# Nanobody replacements against an NLPC/P60 endopeptidase

The target is an NLPC/P60 domain endopeptidase from unclassified Caudoviricetes.

Target sequence: MIIPYHREKFNCAHYAVGRINEIYGANITIEDGQEWQSSFLPYMRKHFKPIKTPIDNCLVVMTNSSGGLHLGIYDRRHVAHNYSERTGGGSVIMSDMGTIRALYKRVRFYAYSKTV

Starting nanobody, numbered sequentially along the chain: QVQLQESGGGLVQAGGSLRLSCTTSGFTRSIALMSWFRQAPGEEREFVGAIITISGSTDYADSVKGRFTISRDNAKNTFYLQMNSLKTEDTAVYYCAAITWSSLYRLTDREFQYWGQGTQVTVSS

Predicted structure:
Amino acid sequence: MIIPYHREKFNCAHYAVGRINEIYGANITIEDGQEWQSSFLPYMRKHFKPIKTPIDNCLVVMTNSSGGLHLGIYDRRHVAHNYSERTGGGSVIMSDMGTIRALYKRVRFYAYSKTV
Amino acid sequence: QVQLQESGGGLVQAGGSLRLSCTTSGFTRSIALMSWFRQAPGEEREFVGAIITISGSTDYADSVKGRFTISRDNAKNTFYLQMNSLKTEDTAVYYCAAITWSSLYRLTDREFQYWGQGTQVTVSS
């Protein structure tokens, strides 16, 4: 069986960080589980700038009603993200911005700042 | 030019071990998943196992779980399938297949972007 979504092994942060590494040549690593916030959020603060209008390949940070964070990558008015279903399944999907804004309390965009 | 090249196949006696290699080259986008598949004569291609590159986590078909292990050597751009306790039922052509992060939303067995040519593994009794 192919691994489409896994809360510990292949979650939204694994997908988002994998895409960032692919797009920008970064070398961020992520351990299994929910520990990604302790390693990724400080990196994000150093290497990303908030932007008001999304651009292709920017980071999308989504906040649910409970304050939890969900990550994705913007692409042509969609967000690519590894989305968890309530039944424990899920997969990488492309969701339009209307759907994203309806599902999440807050949606913010961040552009990667490549250092020379 | 993107390429996957399997190697390490051959003839081995039941109970033996064999290590397959999948060497990657020419990728301009990062591999998200690398999977091993196999196909015996007259059978459908079947999933063997996969590795998620960013974390190193793996998953396996029940028929090989505990006997086969996937690993990666980033420095050599190579993925491995270590096959232990081989059975005659493991006889097949083994393929490696890869999908990039940018194409993951299309992930199915039929939607893997890149495939190797295959390497024959024959397990004799």
């Amino acid at each position: 069986m192919i691994i489409p979504y896994h809360r510990e092994k292949f979650n939204c942060a694994h997908y988002a960080v994998g895409r960032i590494n692919e797009i920008y040549g970064a070398n961020i690593t992520i351990e299994d589980g929910q520990e990604w916030q302790s390693s990724f959020l400080p990196y994000m603060r150093k290497h990303f700038k908030p932007i008001k209008t999304p651009i292709d390949n920017c980071l999308v940070v989504m906040t649910n009603s409970s304050g939890g964070l969900h990550l994705g990558i913007y692409d042509r008015r969609h967000v690519a993200h590894n989305y968890s279903e309530r039944t424990g399944g899920g997969s990488v999907i492309m969701s339009d911005m209307g759907t994203i804004r309806a599902l999440y309390k807050r949606v913010r965009f961040y552009a990667y700042s490549k250092t020379v | 030019q993107v390429q996957l090249q399997e190697s390490g196949g051959g003839l081995v006696q039941a109970g033996g071990s064999l290590r397959l290699s999948c060497t990657t080259s020419g990728f301009t986008r990062s591999i998200a998943l690398m999977s091993w598949f196999r196909q015996a004569p007259g059978e459908e291609r079947e999933f063997v196992g996969a590795i998620i590159t960013i974390s190193g986590s793996t998953d396996y078909a029940d028929s090989v779980k505990g006997r086969f292990t996937i690993s990666r050597d980033n420095a050599k751009n190579t993925f491995y399938l270590q096959m232990n306790s081989l059975k005659t039922e493991d006889t097949a052509v083994y393929y490696c297949a890869a999908i990039t992060w940018s194409s993951l939303y299309r992930l199915t067995d039929r939607e893997f972007q890149y495939w190797g040519q295959g390497t024959q593994v024959t397990v004799s009794s």

Every structure and binding outcome here is computed rather than measured.

## S102R, L104I and D109G

Would I regret ordering these three CDR3 replacements?

Prediction: Probably; modelled binding gets far worse. In the starting nanobody, S102 makes a backbone hydrogen bond to target E22, L104 rests against target F10, Y15 and V92, and D109 has no lasting contact. The variant cannot be placed reliably, so no single replacement can be blamed. The starting sequence remains the working design.

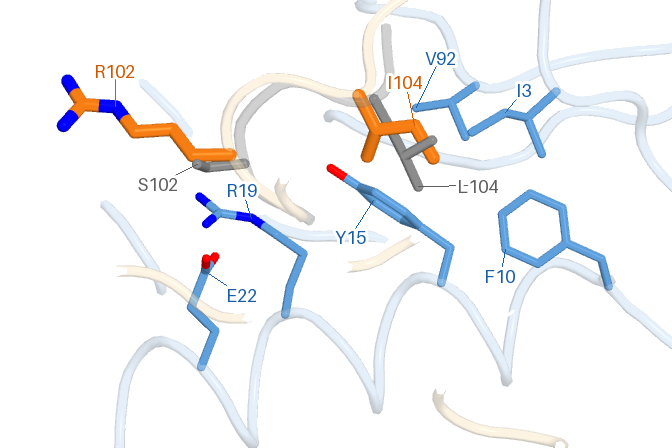
L104I and S102R are shown with old side chains in gray, new ones in orange and target residues, including F10, Y15, E22 and V92, in blue. These views use one predicted model apiece and draw its polar contacts as dashes; the text goes by what most predictions agree on, which may be fewer bonds.

## F27Y and Y105D

Is this pair worth synthesizing if my goal is tighter binding?

Prediction: Yes, binding likely improves. In CDR1, F27 has no stable contact, whereas Y27 lies against target E22 and hydrogen-bonds to its backbone, plausibly through the added hydroxyl. In CDR3, Y105D gives up target V92 but keeps M94. Binder R29 gains contact with target N21, G25 and A26, while binder S30 and W101 lose backbone hydrogen bonds to E22. Neither replacement is tested alone, and both enter the working design.

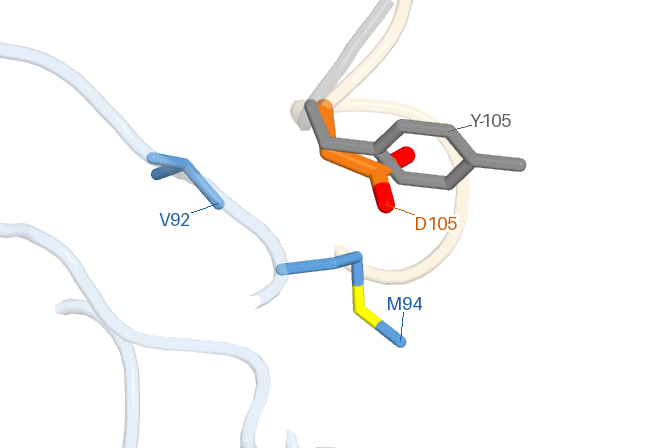
Y105D is shown beside target V92 and M94.

## R29S, M34I and I54V

What is the expected binding outcome of these three replacements?

Prediction: Probably unchanged binding. S29 in CDR1 loses arginine's hydrogen bonds to target A26 and N27 and only grazes N21 and E22. Binder position 34 has no lasting contact either way. In CDR2, V54 keeps target H14 and V17 and adds a backbone hydrogen bond with I30, while binder S55 gains a hydrogen bond to target D32. Gains may offset losses, and the working design stays as it is.

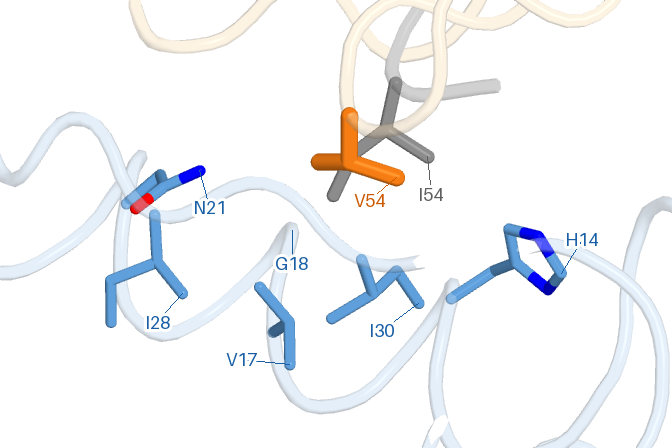
I54V is shown among target residues including H14, V17 and I30.

## L104W, D109R and F112L

Are these CDR3 replacements something I'd regret ordering?

Prediction: Probably; computed binding is much worse. Beforehand, binder L104 touches target Y15 and V92, binder D109 brushes target M1 and I2, and binder F112 has no stable contact. No dependable arrangement emerges afterward. Tryptophan may be too bulky for the leucine's site, but its effect is not isolated. None is kept.

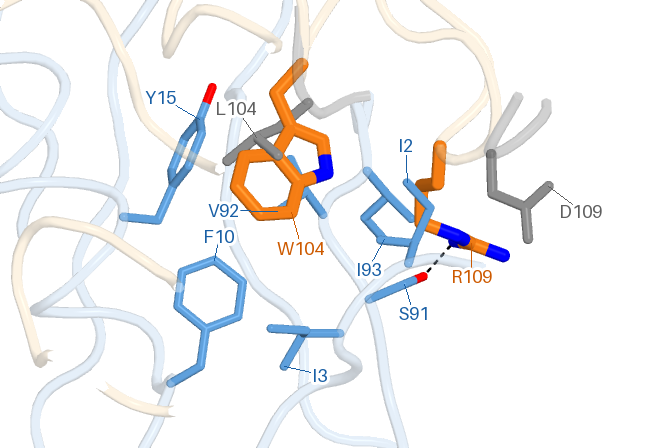
L104W and D109R are shown with target residues including I2, F10, Y15 and V92.

## S55D, W101Y and L104V

Is this design worth making for tighter binding?

Prediction: No, it probably binds far worse. Binder W101 spreads across target F10 and the helix residues H14, Y15, G18, R19 and E22. Binder S55 hydrogen-bonds to the target K9 backbone, and binder L104 meets target Y15 and V92. Smaller side chains at 101 and 104 may cover this surface poorly, though the variant has no reliable placement to confirm that. The working design is unchanged.

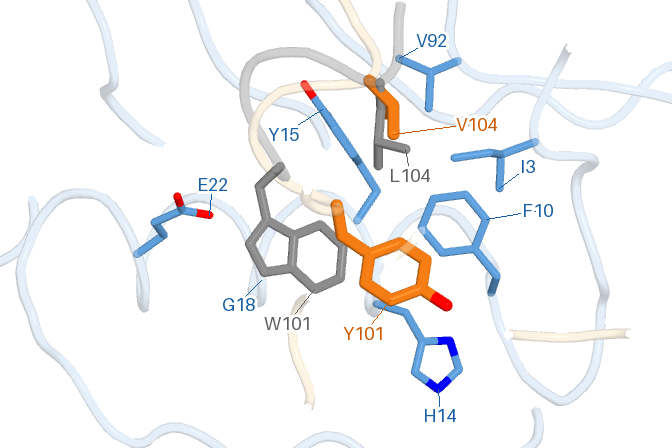
W101Y and L104V are shown near target F10, H14, Y15, E22 and V92.

## I54S

What should I expect from I54S alone?

Prediction: Probably diminished binding. I54 in CDR2 sits against H14 and V17 on the target helix, and with serine the complex becomes uncertain. A small polar side chain presumably cannot supply isoleucine's nonpolar contact. I54 stays.

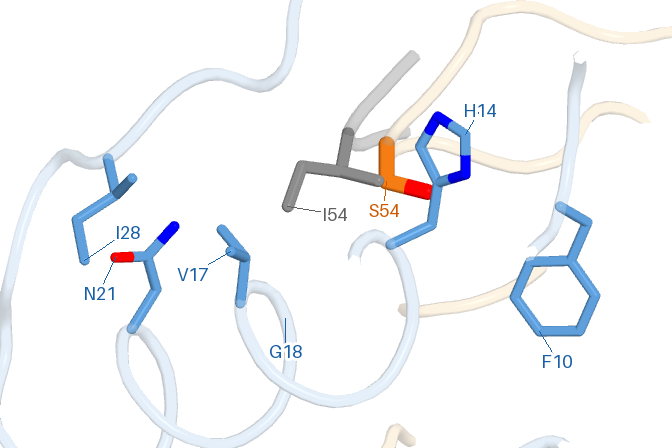
I54S is shown near target F10, H14, V17 and G18.

## I54L, W101L and S102Q

Would I regret ordering this combination?

Prediction: Probably; predicted binding falls sharply. All three original residues engage the target helix: I54 at H14 and V17, W101 across a broad stretch, and S102 through a backbone hydrogen bond to E22. The new contacts cannot be assigned with confidence. Losing the large tryptophan ring is a plausible cause, although the other replacements may contribute. None carries forward.

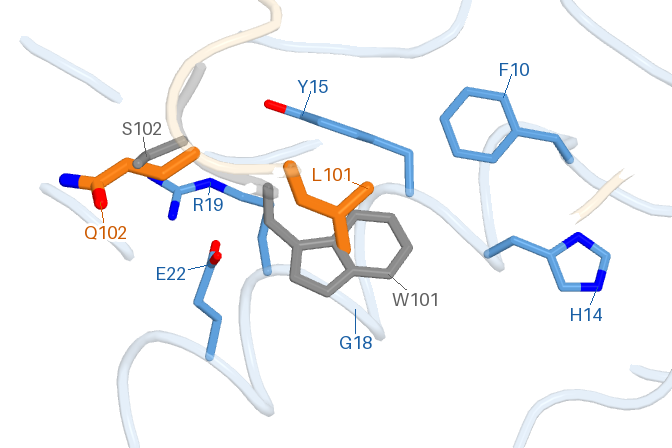
W101L and S102Q are shown with target F10, H14, Y15, G18, R19 and E22.

## I54V

Is I54V by itself worth synthesizing for tighter binding?

Prediction: No, it probably binds worse. Valine, one carbon smaller than isoleucine, keeps target H14 but loses V17, suggesting that reach matters here. Alongside R29S and M34I it retains V17 with no overall predicted loss, so its cost appears to depend on context. The working design keeps I54.

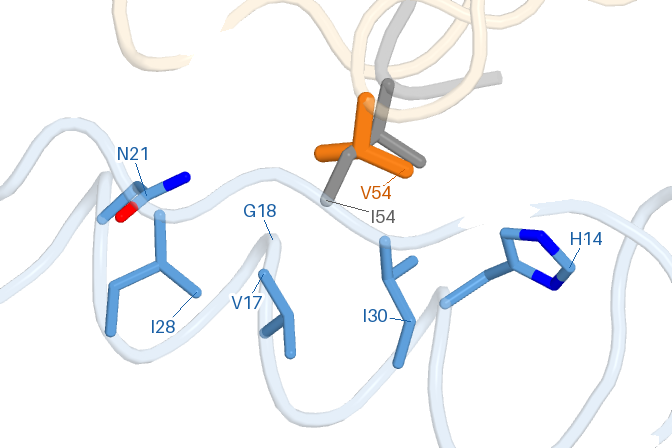
I54V is shown beside target H14, V17, G18 and N21.

## R29F

What is the expected binding outcome of R29F?

Prediction: Probably about the same binding. Binder R29 touches target N21, E22 and G25 and hydrogen-bonds to A26 and N27. Phenylalanine's ring cannot make those bonds and instead leans on G25 and A26. New hydrogen bonds from binder Y27 to the target G25 backbone and from binder S55 to target D32 may compensate. The replacement is not adopted.

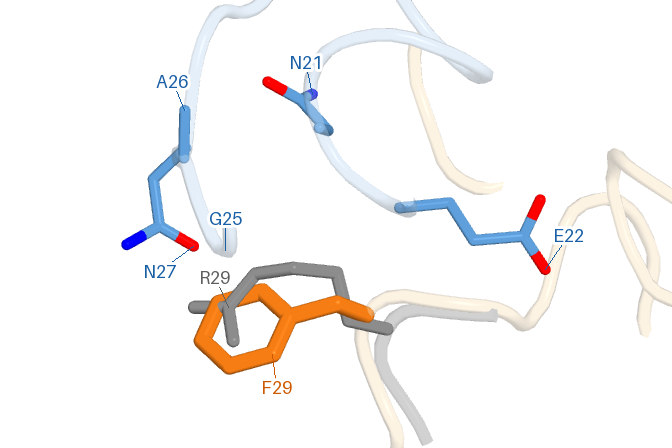
R29F is shown with target N21, E22, G25, A26 and N27.

## R29S, W101Y and D105R

Is this trio something I'd regret ordering?

Prediction: Probably; binding is expected to be far weaker. The replacements alter binder R29, bonded to target A26 and N27, binder W101 on the helix, and binder D105 beside target M94. No trustworthy complex results. Every design replacing W101 has fared badly, which suggests the ring matters, though each carries other changes. The working design stands.

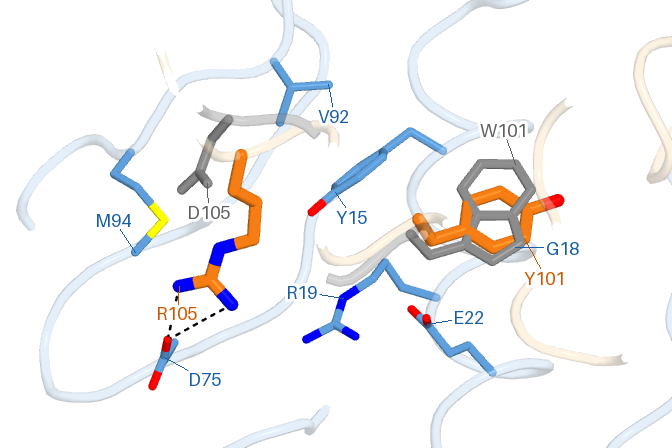
W101Y and D105R are shown near target Y15, R19, E22 and M94.

## L107P

Is the L107P variant worth synthesizing for tighter binding?

Prediction: Yes, modelled binding improves. Neither leucine nor proline at this CDR3 position makes lasting contact with the target, so contacts do not explain the gain. Proline restricts the backbone and might steady a useful loop shape. P107 joins the working design.

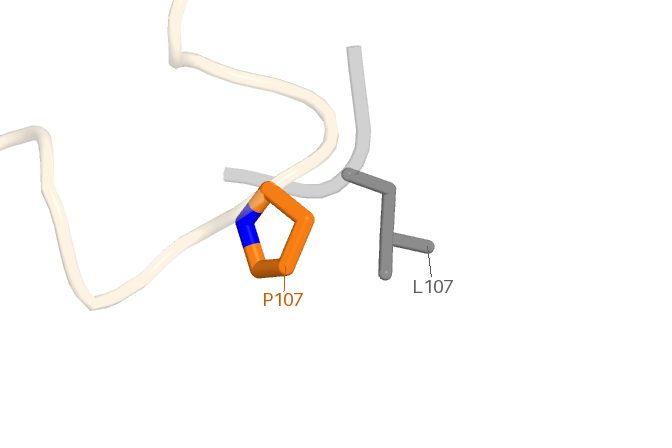
L107P is shown with no target residue near enough to draw.

## R29N, I52F and I99L

What binding outcome should I expect from these three together?

Prediction: Probably improved binding. N29 trades arginine's wider reach for hydrogen bonds to the backbones of target N21 and A26. In CDR2, the larger F52 keeps target I3 and F10 and adds K9. In CDR3, L99 settles against target I3, whereas I99 only skims M1.

Elsewhere, binder I54 gains target G18, and binder S55 and T58 gain contacts with target K9. Binder W101 loses target H14, binder L104 loses target V92, and binder S102 loses its bond to target E22. Better coverage of the target's N-terminal loop may outweigh those losses. All three carry forward, with credit belonging to the set.

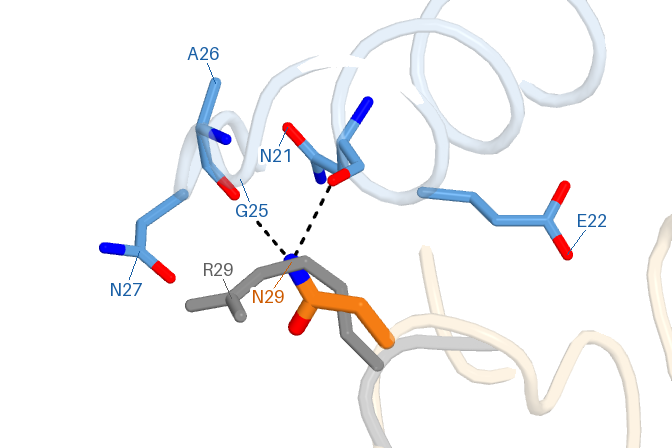
R29N is shown with target N21, E22, G25, A26 and N27.

## S30P, I54W and D105G

Would I regret ordering this design?

Prediction: Probably; computed binding drops steeply. In the working design, S30 grazes target E22, and I54 fits against target H14, V17 and G18. Binder D105 now hydrogen-bonds to target Y15 and forms a salt bridge with R19. The variant has no reliable placement. Tryptophan may crowd the helix, glycine cannot make the charge pair, and proline may distort CDR1. None is retained.

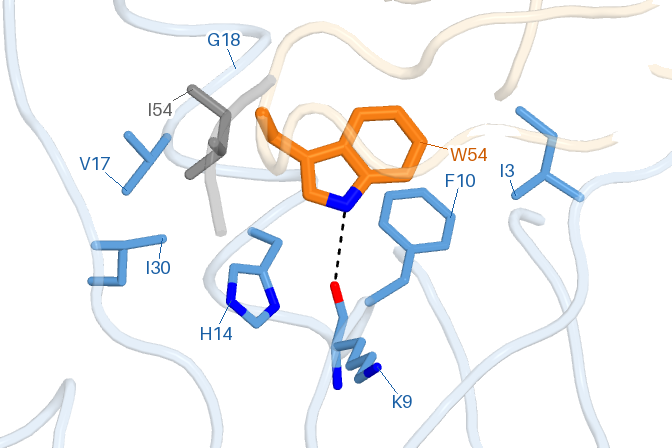
I54W is shown near target F10, H14, V17 and G18.

## S55Q and S102H

Is this pair worth making if I want tighter binding?

Prediction: No, it probably binds much worse. Binder S55 nestles against target K9 and H14 and hydrogen-bonds with the backbones of K9 and D32, while binder S102 hardly reaches target E22. Glutamine may be too long for the niche at 55, but the variant's geometry is uncertain and neither replacement is isolated. The working design is unchanged.

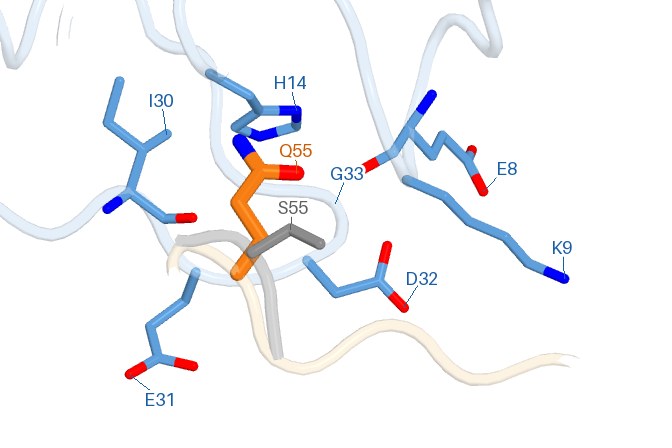
S55Q is overlaid on the earlier design's pose, near target K9, H14 and D32.

## S57G, S102R and R110V

What is the expected binding outcome of this combination?

Prediction: Probably improved binding. In CDR3, R110 hydrogen-bonds to the target V92 backbone, whereas V110 lies against target M1 and pairs backbones with it. Binder G57 gives up serine's hydrogen bond to target D32 and most contact with K9, and binder D59 loses its salt bridge to K9. Binder R102, like serine, only brushes target E22.

The M1 contact may outweigh the losses, although no replacement is isolated. S102R is tolerated here, so it need not be what harms the first design. All three are kept.

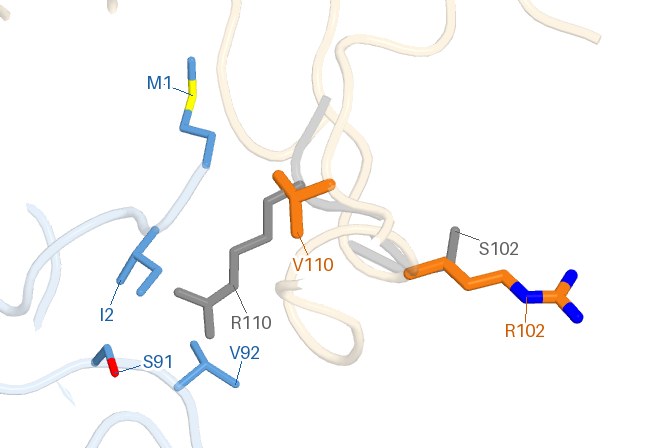
R110V and S102R are shown with target M1, I2, S91 and V92.

## What this target wants from a binder

The best design overall carries F27Y, R29N, I52F, S57G, I99L, S102R, Y105D, L107P and R110V, and is predicted to bind far better than the start.

Final sequence: QVQLQESGGGLVQAGGSLRLSCTTSGYTNSIALMSWFRQAPGEEREFVGAIFTISGGTDYADSVKGRFTISRDNAKNTFYLQMNSLKTEDTAVYYCAALTWRSLDRPTDVEFQYWGQGTQVTVSS

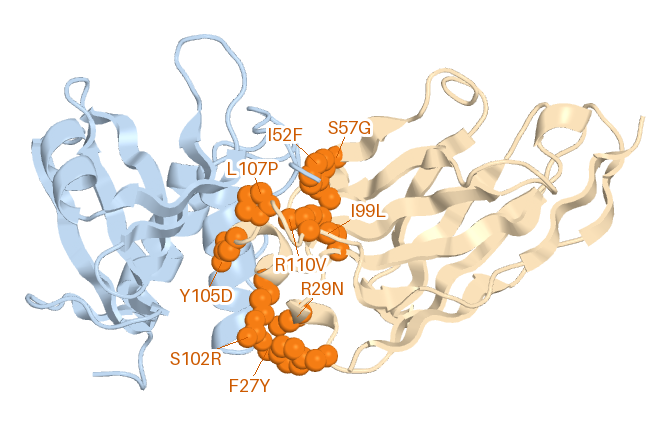
The whole final complex is shown with the target pale blue, the binder pale orange and side chains that differ from the start as orange spheres.

The predictions favor nonpolar coverage of the target helix and N-terminal loop. Binder W101 supplies a broad ring across target F10 and the helix, and binder I54 reaches target H14, V17 and G18. Binder L104 meets target I3, Y15 and V92. Aromatic F52 and aliphatic L99 also cover target I3, while binder V110 and F112 meet target M1.

Around that core, they favor well-placed polar groups: binder Y27 and N29 bonding to target backbone at E22, N21 and A26, a small S55 beside target K9, and an acidic D105 facing target Y15 and R19. Proline is favored at binder position 107 without any lasting contact, and position 29 tolerates varied side chains.

The clearest thing to avoid is shrinking I54, since serine and valine each weaken predicted binding on their own. The predictions also discourage replacing W101, L104 or S55, or putting tryptophan at 54, though that evidence comes only from combined replacements.